Mutating a minibinder against a Bacillaceae diguanylate cyclase (GGDEF)-like protein

The site on this target posed a problem of mixed chemistry. Aromatic and aliphatic side chains lay beside charged ones and an exposed stretch of backbone. A binder had to cover the greasy surface while compensating any polar groups it cut off from water. The target was a diguanylate cyclase (GGDEF)-like protein from Bacillaceae, possibly a single domain of it, and the binder was a 76-residue miniprotein.

Target sequence: MHHDAFGTFILVDIDNFKQINDTYGHQTGDEVLVQVANIIRTNIRSSDIGARWGGEELAVYLPKVSLATGISVAHRLAEKVRVETYPSVTISCGISYWKKNRREEADSLFKRADEALYMAKRAGKNCIFVKDYVHQYKA

Starting binder sequence: GKLRARIEQEGGRSRATLVFDGEEFVREDFRIEDLEEPEEIEIDPPNDVPEANLEFLQELAVYLAARRAARRAARR

The two are predicted to dock like this:
Amino acid sequence: MHHDAFGTFILVDIDNFKQINDTYGHQTGDEVLVQVANIIRTNIRSSDIGARWGGEELAVYLPKVSLATGISVAHRLAEKVRVETYPSVTISCGISYWKKNRREEADSLFKRADEALYMAKRAGKNCIFVKDYVHQYKA
Amino acid sequence: GKLRARIEQEGGRSRATLVFDGEEFVREDFRIEDLEEPEEIEIDPPNDVPEANLEFLQELAVYLAARRAARRAARR
Repeated sequence: MHHDAFGTFILVDIDNFKQINDTYGHQTGDEVLVQVANIIRTNIRSSDIGARWGGEELAVYLPKVSLATGISVAHRLAEKVRVETYPSVTISCGISYWKKNRREEADSLFKRADEALYMAKRAGKNCIFVKDYVHQYKA
Repeated sequence: GKLRARIEQEGGRSRATLVFDGEEFVREDFRIEDLEEPEEIEIDPPNDVPEANLEFLQELAVYLAARRAARRAARR
């Protein structure tokens, strides 16, 4: 596998996206999704991976970025989304970290981020949770 | 370009067929719960995908497709 370098993975969900669609209509919801995607695109490096797939979920992978720096990136994205979207929305994030020495499957990285995102939503949304190899915590 | 992934099962084996920029890739190095029908996912990267990142996107696509299938199965 080519993923023997480290990196930080951020899974993103737009909070209360159904409510945005219900309140403003699906055209507005689609515009908000584009706004969030553009904020992510303009706030990551060309070597980073952004991705979206249907609905209100997005992802960011930061190759060769430490967990601490990845947490800072997630906080910056969350703040920009809150301030720059119209209508204003917030995001919840789940963060996981992939360390070269651990020789783990990629789906373990993704699953840890999913679990962290689930916890962020349960904790009230508009927040960031991390699940590394040992701990799960609010960042 | 968009990356499209389709996962399916045949004879108890799982297989993902992925297409990106006209190139096809096949992956069989994963496990999923039984599928009732093939599952598809389409990932839309905002920028050109560096070749070094393509494998990561492929693995993400397979994970997301499997997750969708599992979530669909759980909603009865």

The binder met the target with a helix, its fourth strand and the loop between them. Each variant carried mutations in the binder and was compared with the incumbent, the best design up to that point. All structures and effects on binding described here were computed, and none was tested by experiment.

Variant 1. F56M+L57M changed neighboring residues of the binder's helix. F56 had nestled among target F9, I49, Y61, W98, L109 and F110, while L57 had rested on target I49. Predicted binding was weaker, and the starting design remained the incumbent. Both methionines reached target I49, but M56 lost target F9 and L109, and new contacts from the binder's loop did not make up the difference. A flexible chain probably filled this aromatic hollow less well than a ring, although L57M may have contributed.

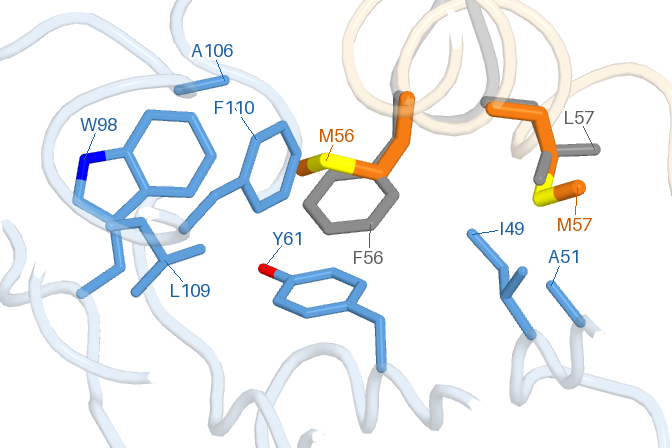
F56M+L57M near target F9's neighbors I49, Y61, W98 and F110, with old side chains in gray, new ones in orange and target residues in blue. These views use one predicted model apiece and draw its polar contacts as dashes; the text follows the consensus of the predictions, so the two can differ.

Variant 2. L60P replaced a mid-helix leucine that had leaned on target F110. It was predicted to be strongly deleterious and was discarded. No reliable bound arrangement emerged. Proline lacks the amide hydrogen needed for helical hydrogen bonding, so it likely distorted the helix that presented much of the binding surface.

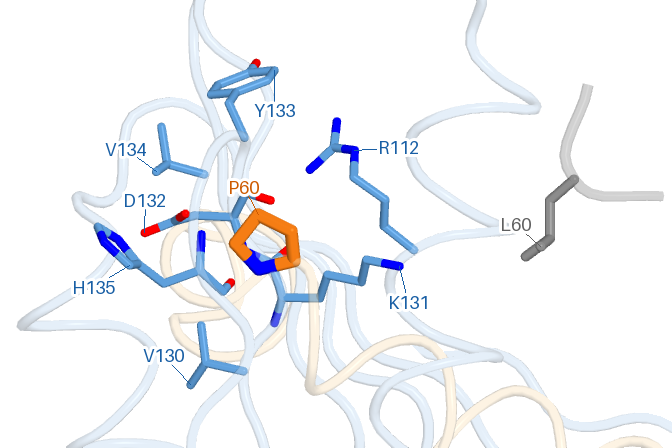
L60P superimposed on the incumbent's pose, with target R112 and V130 through H135 drawn.

Variant 3. D29R+L60M paired a change at a loop aspartate, which had no consistent target contact, with another replacement of the leucine on target F110. The pair underperformed badly in silico. R29 stayed clear of the target, and M60 touched target F9 as well as F110. Elsewhere, however, binder D44 lost its backbone hydrogen bond to target R52, binder F56 and Y63 slipped off target F9 and D107 respectively, and binder R71 approached the like-charged target K121. This suggested a shifted binding position, for which either mutation could have been responsible.

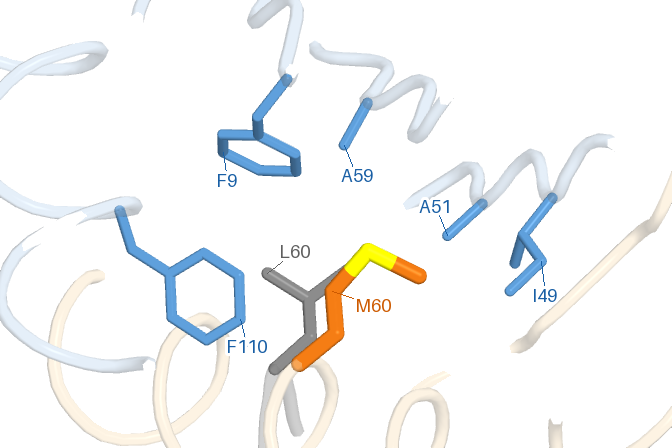
L60M with target F9, I49, A51, A59 and F110.

Variant 4. N53Q+L60F altered two helix positions. N53 had hydrogen-bonded to the backbone of target S47 and touched target I49, and L60 had contacted target F110. Predicted binding was stronger, and this variant became the incumbent. Q53 gave up the hydrogen bond but lay against target I49 and P63, while binder P50 settled onto target S47. F60 spread across target F9, L11, W53, A59 and F110. Fuller coverage of that hydrophobic surface was a plausible explanation, but neither mutation was tested alone, so the credit belonged to the pair.

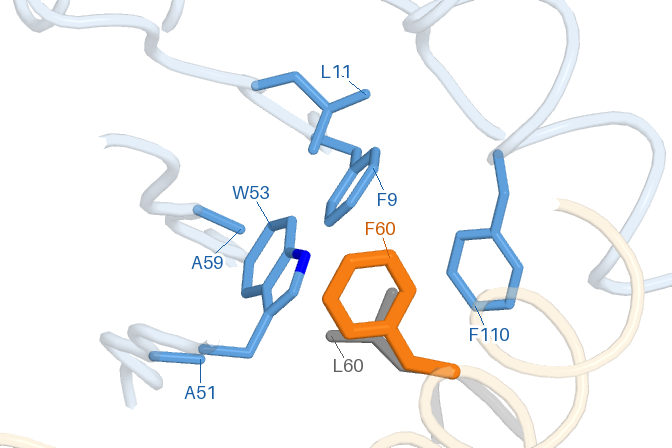
L60F with target F9, L11, A51, W53, A59 and F110.

Variant 5. E59I+Y63D changed helix residues that faced a target helix. E59 had touched target A106 and F110. Y63 had lain along target D107, F110, K111 and D114, hydrogen-bonding to the last. The combination was predicted to diminish binding sharply, and modeling gave no trustworthy pose. Aspartate would have removed a broad ring and brought negative charge near target D107 and D114, a likely liability, though the share of E59I was unknown.

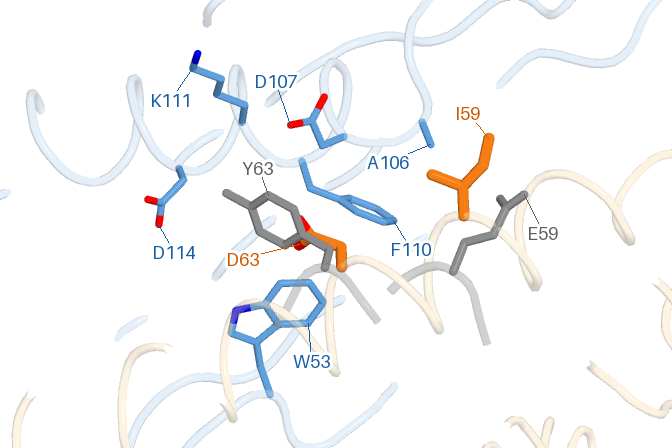
E59I+Y63D with target W53, A106, D107, F110, K111 and D114.

Variant 6. F56Y+L64V added a hydroxyl to the ring that sat among target F9, Y61, W98, L109 and F110, and shortened a helix leucine that touched target W53. Predicted binding was much weaker. The binder could not be placed with confidence, leaving the cause uncertain. The hydroxyl may have been buried without a partner, or valine may have been too short to cover the tryptophan.

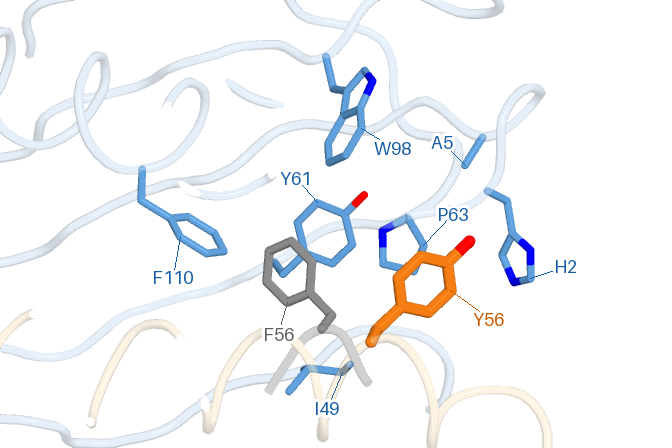
F56Y with target H2, A5, I49, Y61, P63, W98 and F110.

Variant 7. E42L+R67Y replaced a strand glutamate that only grazed target R52 and W53, along with a helix arginine that formed salt bridges to target E57 and D114. This variant fell far short of the incumbent in silico and yielded no dependable complex. Loss of the positive charge between those acidic residues was the likelier cause, although this pair alone could not establish it.

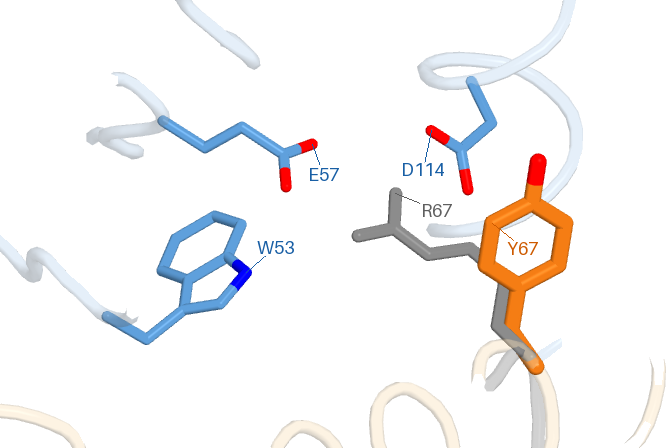
R67Y overlaid on the incumbent's pose, with target W53, E57 and D114.

Variant 8. P46L changed the loop residue just after the binder's fourth strand, where proline had touched target R41 and G50. The mutation was predicted to boost binding and was carried forward with N53Q+L60F in a new incumbent. L46 reached target A37, I40, G50, A51 and R52 and made a backbone-to-backbone hydrogen bond with G50, while binder I43 drew away from target A51. Leucine probably helped in two ways: its side chain fitted a small hydrophobic recess, and its backbone offered the amide hydrogen that proline lacks.

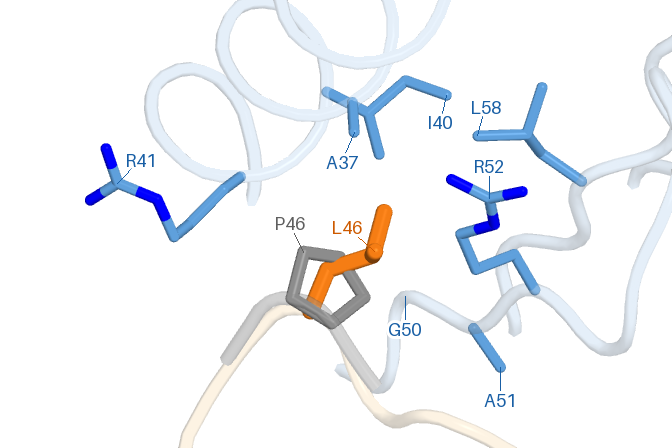
P46L with target A37, I40, R41, G50, A51, R52 and L58.

Variant 9. N47D put a charge on a loop asparagine that had hydrogen-bonded to the backbone of target D48 and G50. It was predicted to be neutral, so the incumbent stayed. D47 lost those bonds and lay against target R41, which binder L46 now also touched. The new contacts may have offset the lost ones.

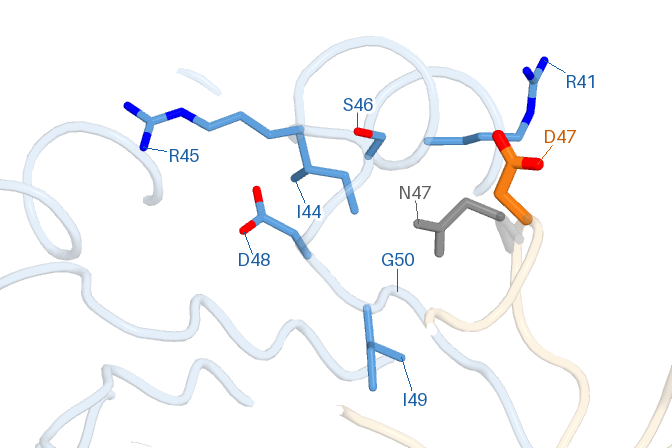
N47D with target R41, I44, D48 and G50 among the residues drawn.

Variant 10. L57V shortened the helix residue that rested on target I49. Predicted binding was essentially unchanged, and the mutation was not kept. Valine still touched target I49, suggesting that a smaller branched hydrophobe sufficed there.

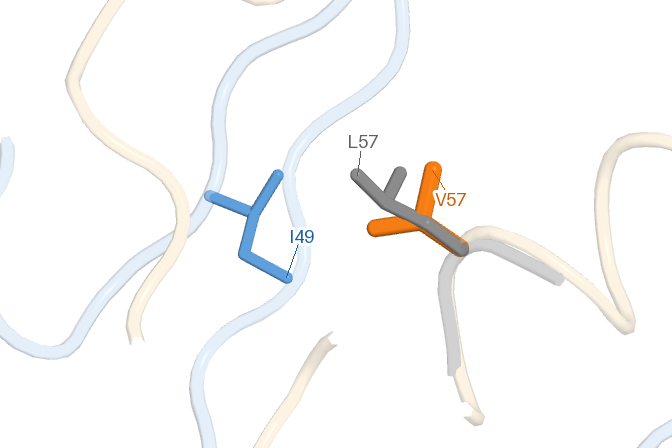
L57V beside target I49.

Variant 11. D44V+L64I altered a strand residue that lay against target R52 and shared a backbone hydrogen bond with it, plus the leucine on target W53. The variant performed about as well as the incumbent in silico and did not replace it. V44 and I64 preserved these interactions, and binder I43 also met target W53. A backbone bond does not require a particular side chain, which probably explained why the aspartate was dispensable. Isoleucine apparently supplied enough bulk at position 64.

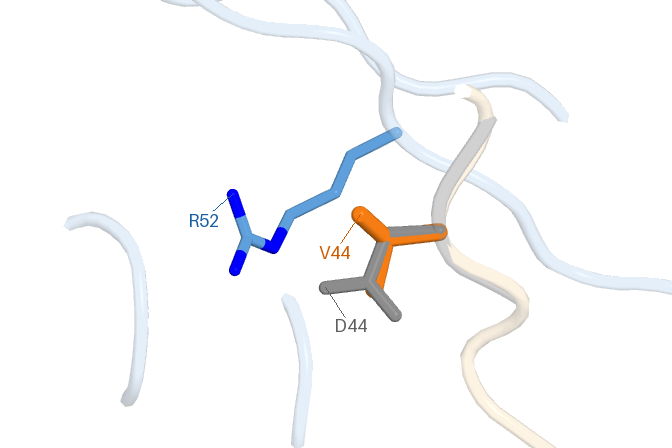
D44V beside target R52.

Variant 12. R67Y, this time alone, replaced the arginine that bridged target E57 and D114. The mutation was predicted to be severely deleterious. Y67 touched target F110 and hydrogen-bonded to target D114, but the salt bridges were gone. Binder L46, F56 and E59 also lost some packing, while binder Y63 and L64 gained some. A neutral hydroxyl seemed a poor substitute for a cation between carboxylates, and this mutation could by itself have accounted for the outcome of variant 7.

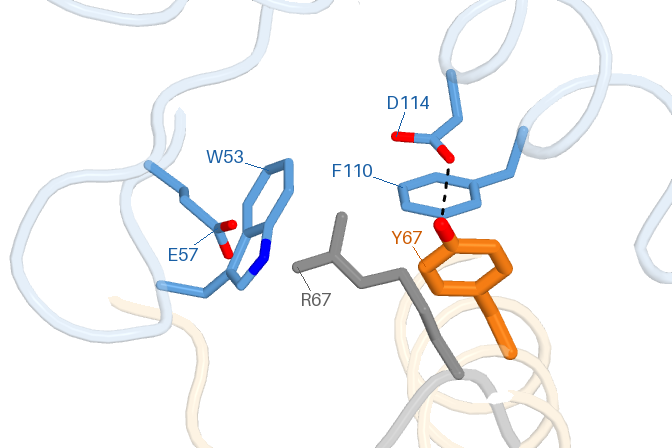
R67Y with target W53, E57, F110 and D114.

Variant 13. L46F+L57M changed the loop leucine in the recess by target A37, I40 and G50, and the helix leucine on target I49. Predicted binding was far weaker, with no credible pose to inspect. The rigid ring may have been too bulky for the recess. However, L57M had also been present in the weaker variant 1 and could not be cleared.

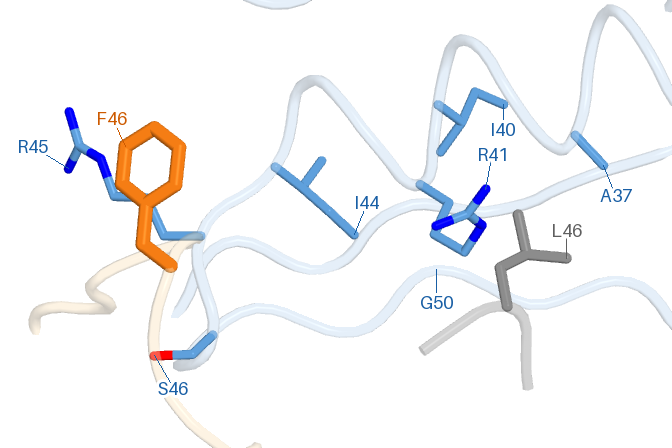
L46F superimposed on the incumbent's pose, with target A37, I40, R41 and G50 among the residues drawn.

Variant 14. Y63I+L64Y replaced the helix tyrosine that lay along target D107, F110, K111 and D114, and the adjacent leucine on target W53. The pair underperformed by a wide margin in silico. I63 touched target A106, D107 and F110 but lost K111 and the hydrogen bond to D114. Y64 stayed on target W53 and hydrogen-bonded to target E57, while binder D44 and L46 lost packing against target R52, and binder E59 against target F110. The new ring may have displaced the binder, or simply failed to compensate for the one removed.

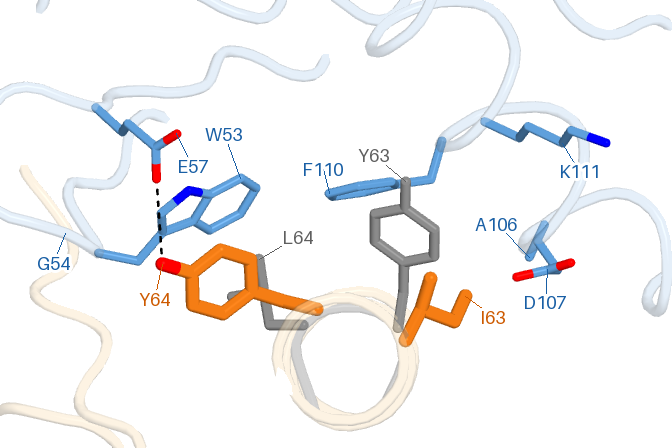
Y63I+L64Y with target W53, E57, D107, F110 and K111 among the residues drawn.

Variant 15. N47L+F56W replaced the loop asparagine bonded to the backbone of target D48 and G50, and enlarged the ring among target F9, Y61, L109 and F110. The net effect was predicted to be neutral, and the incumbent was retained. L47 traded its hydrogen bonds for packing on target R41 and I44. W56 kept target F9, Y61 and F110, lost L109, and added H3 and I49. The hollow appeared able to accept a larger ring, although opposing effects of the two mutations could have canceled.

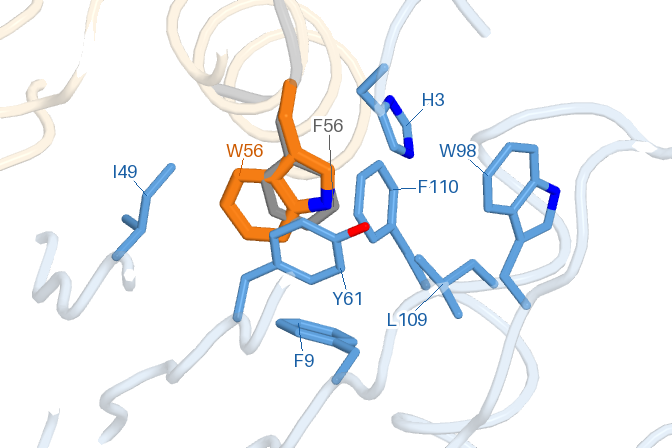
F56W with target H3, F9, I49, Y61, W98, L109 and F110.

Variant 16. P45K+L46Y changed a strand proline that merely brushed target G50 and A51, and the leucine in the recess by target A37 and I40. Together they were predicted to diminish binding greatly. K45 remained marginal. Y46 kept the backbone bond to target G50 and reached target R41 and L58 but lost I40, and binder D44 no longer packed against target R52. The contacts did not clearly explain so large a drop. As in variant 13, a ring may have fitted poorly, though removing P45 could also have loosened the local backbone.

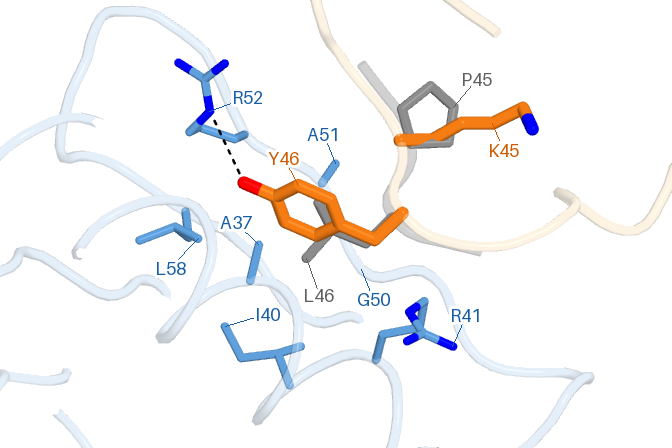
P45K+L46Y with target A37, I40, R41, G50, A51, R52 and L58.

Variant 17. L57N+L64N made polar the two helix leucines that covered target I49 and W53. Predicted binding was drastically weaker, and no convincing complex formed. Asparagine is costly to bury against nonpolar groups and is a poor helix former, so both packing and fold may have suffered.

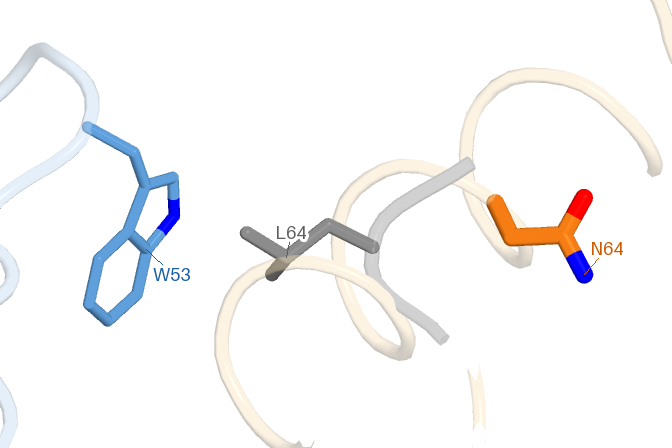
L64N overlaid on the incumbent's pose, beside target W53.

Variant 18. E55K reversed the charge of a helix residue that only skimmed target H2. The change was predicted to be neutral and was not adopted. K55 made similarly slight contact with target H3, so this position probably lay too far out on the rim for its charge to matter.

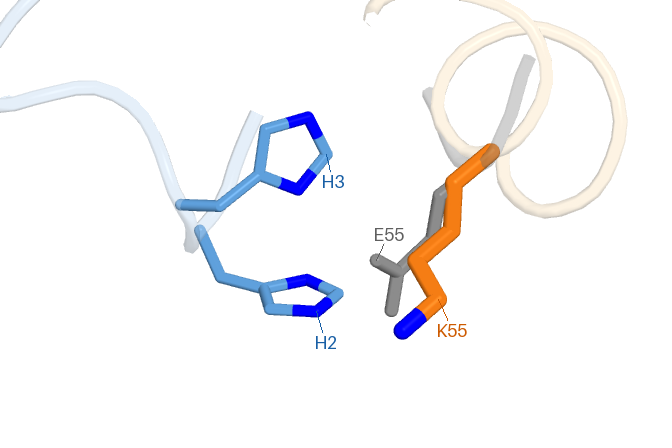
E55K with target H2 and H3.

Variant 19. I43L+F60L changed a strand isoleucine that lightly touched target A51, R52 and W53, and restored leucine in place of the ring on target F9, W53, A59 and F110. The variant roughly matched the incumbent in silico without displacing it. L60 retained only target F9 and F110, but L43 now packed on target W53. Binder V49 and Q53 gained contacts with target I49 and Y61 respectively, and binder D44 lost its packing on target R52. L43 may have covered surface that the ring vacated, or F60 may have mattered less in variant 4 than its contacts suggested.

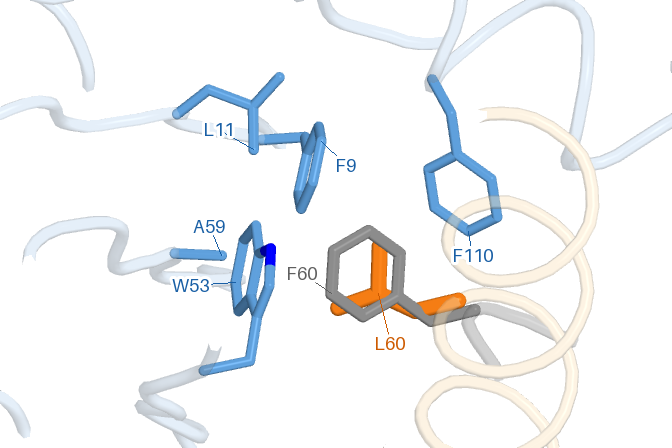
F60L with target F9, L11, W53, A59 and F110.

The best design overall was variant 8, carrying P46L+N53Q+L60F. Its predicted binding was much stronger than that of the starting design, and its interface was modeled with confidence.

Final binder sequence: GKLRARIEQEGGRSRATLVFDGEEFVREDFRIEDLEEPEEIEIDPLNDVPEAQLEFLQEFAVYLAARRAARRAARR

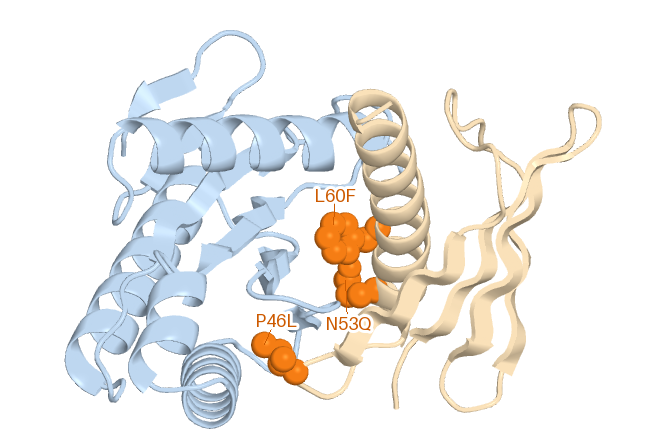
The whole final complex, with the target in pale blue, the binder in pale orange and the side chains that differ from the start as orange spheres.

The predictions favored a binder that covered the target's hydrophobic face while satisfying the polar groups on either side. On the helix, that meant an aromatic residue at 56, phenylalanine or possibly tryptophan, against target F9, Y61 and F110, and branched hydrophobes at 57 (leucine or valine) and 64 (leucine or isoleucine) over target I49 and W53. Q53 and F60 were favored as a pair, although leucine served at 60 alongside I43L. Arginine at 67, bridging target E57 and D114, had direct support from a single mutation. Tyrosine at 63, bonded to target D114, appeared important on the evidence of paired mutations.

In the strand and loop, the models favored leucine at 46 and backbone hydrogen bonds from binder positions 44 and 46 to target R52 and G50. The side chains at 44, 47 and 55 tolerated the changes tried. The clearest things to avoid were proline at 60 and tyrosine in place of the cation at 67. Rings at 46, methionine at 56, 57 or 60, tyrosine at 56 or 64, valine at 64, asparagine at 57 or 64, and loss of Y63 were also suspect, but each appeared only in combination, so its individual effect on predicted binding remained uncertain.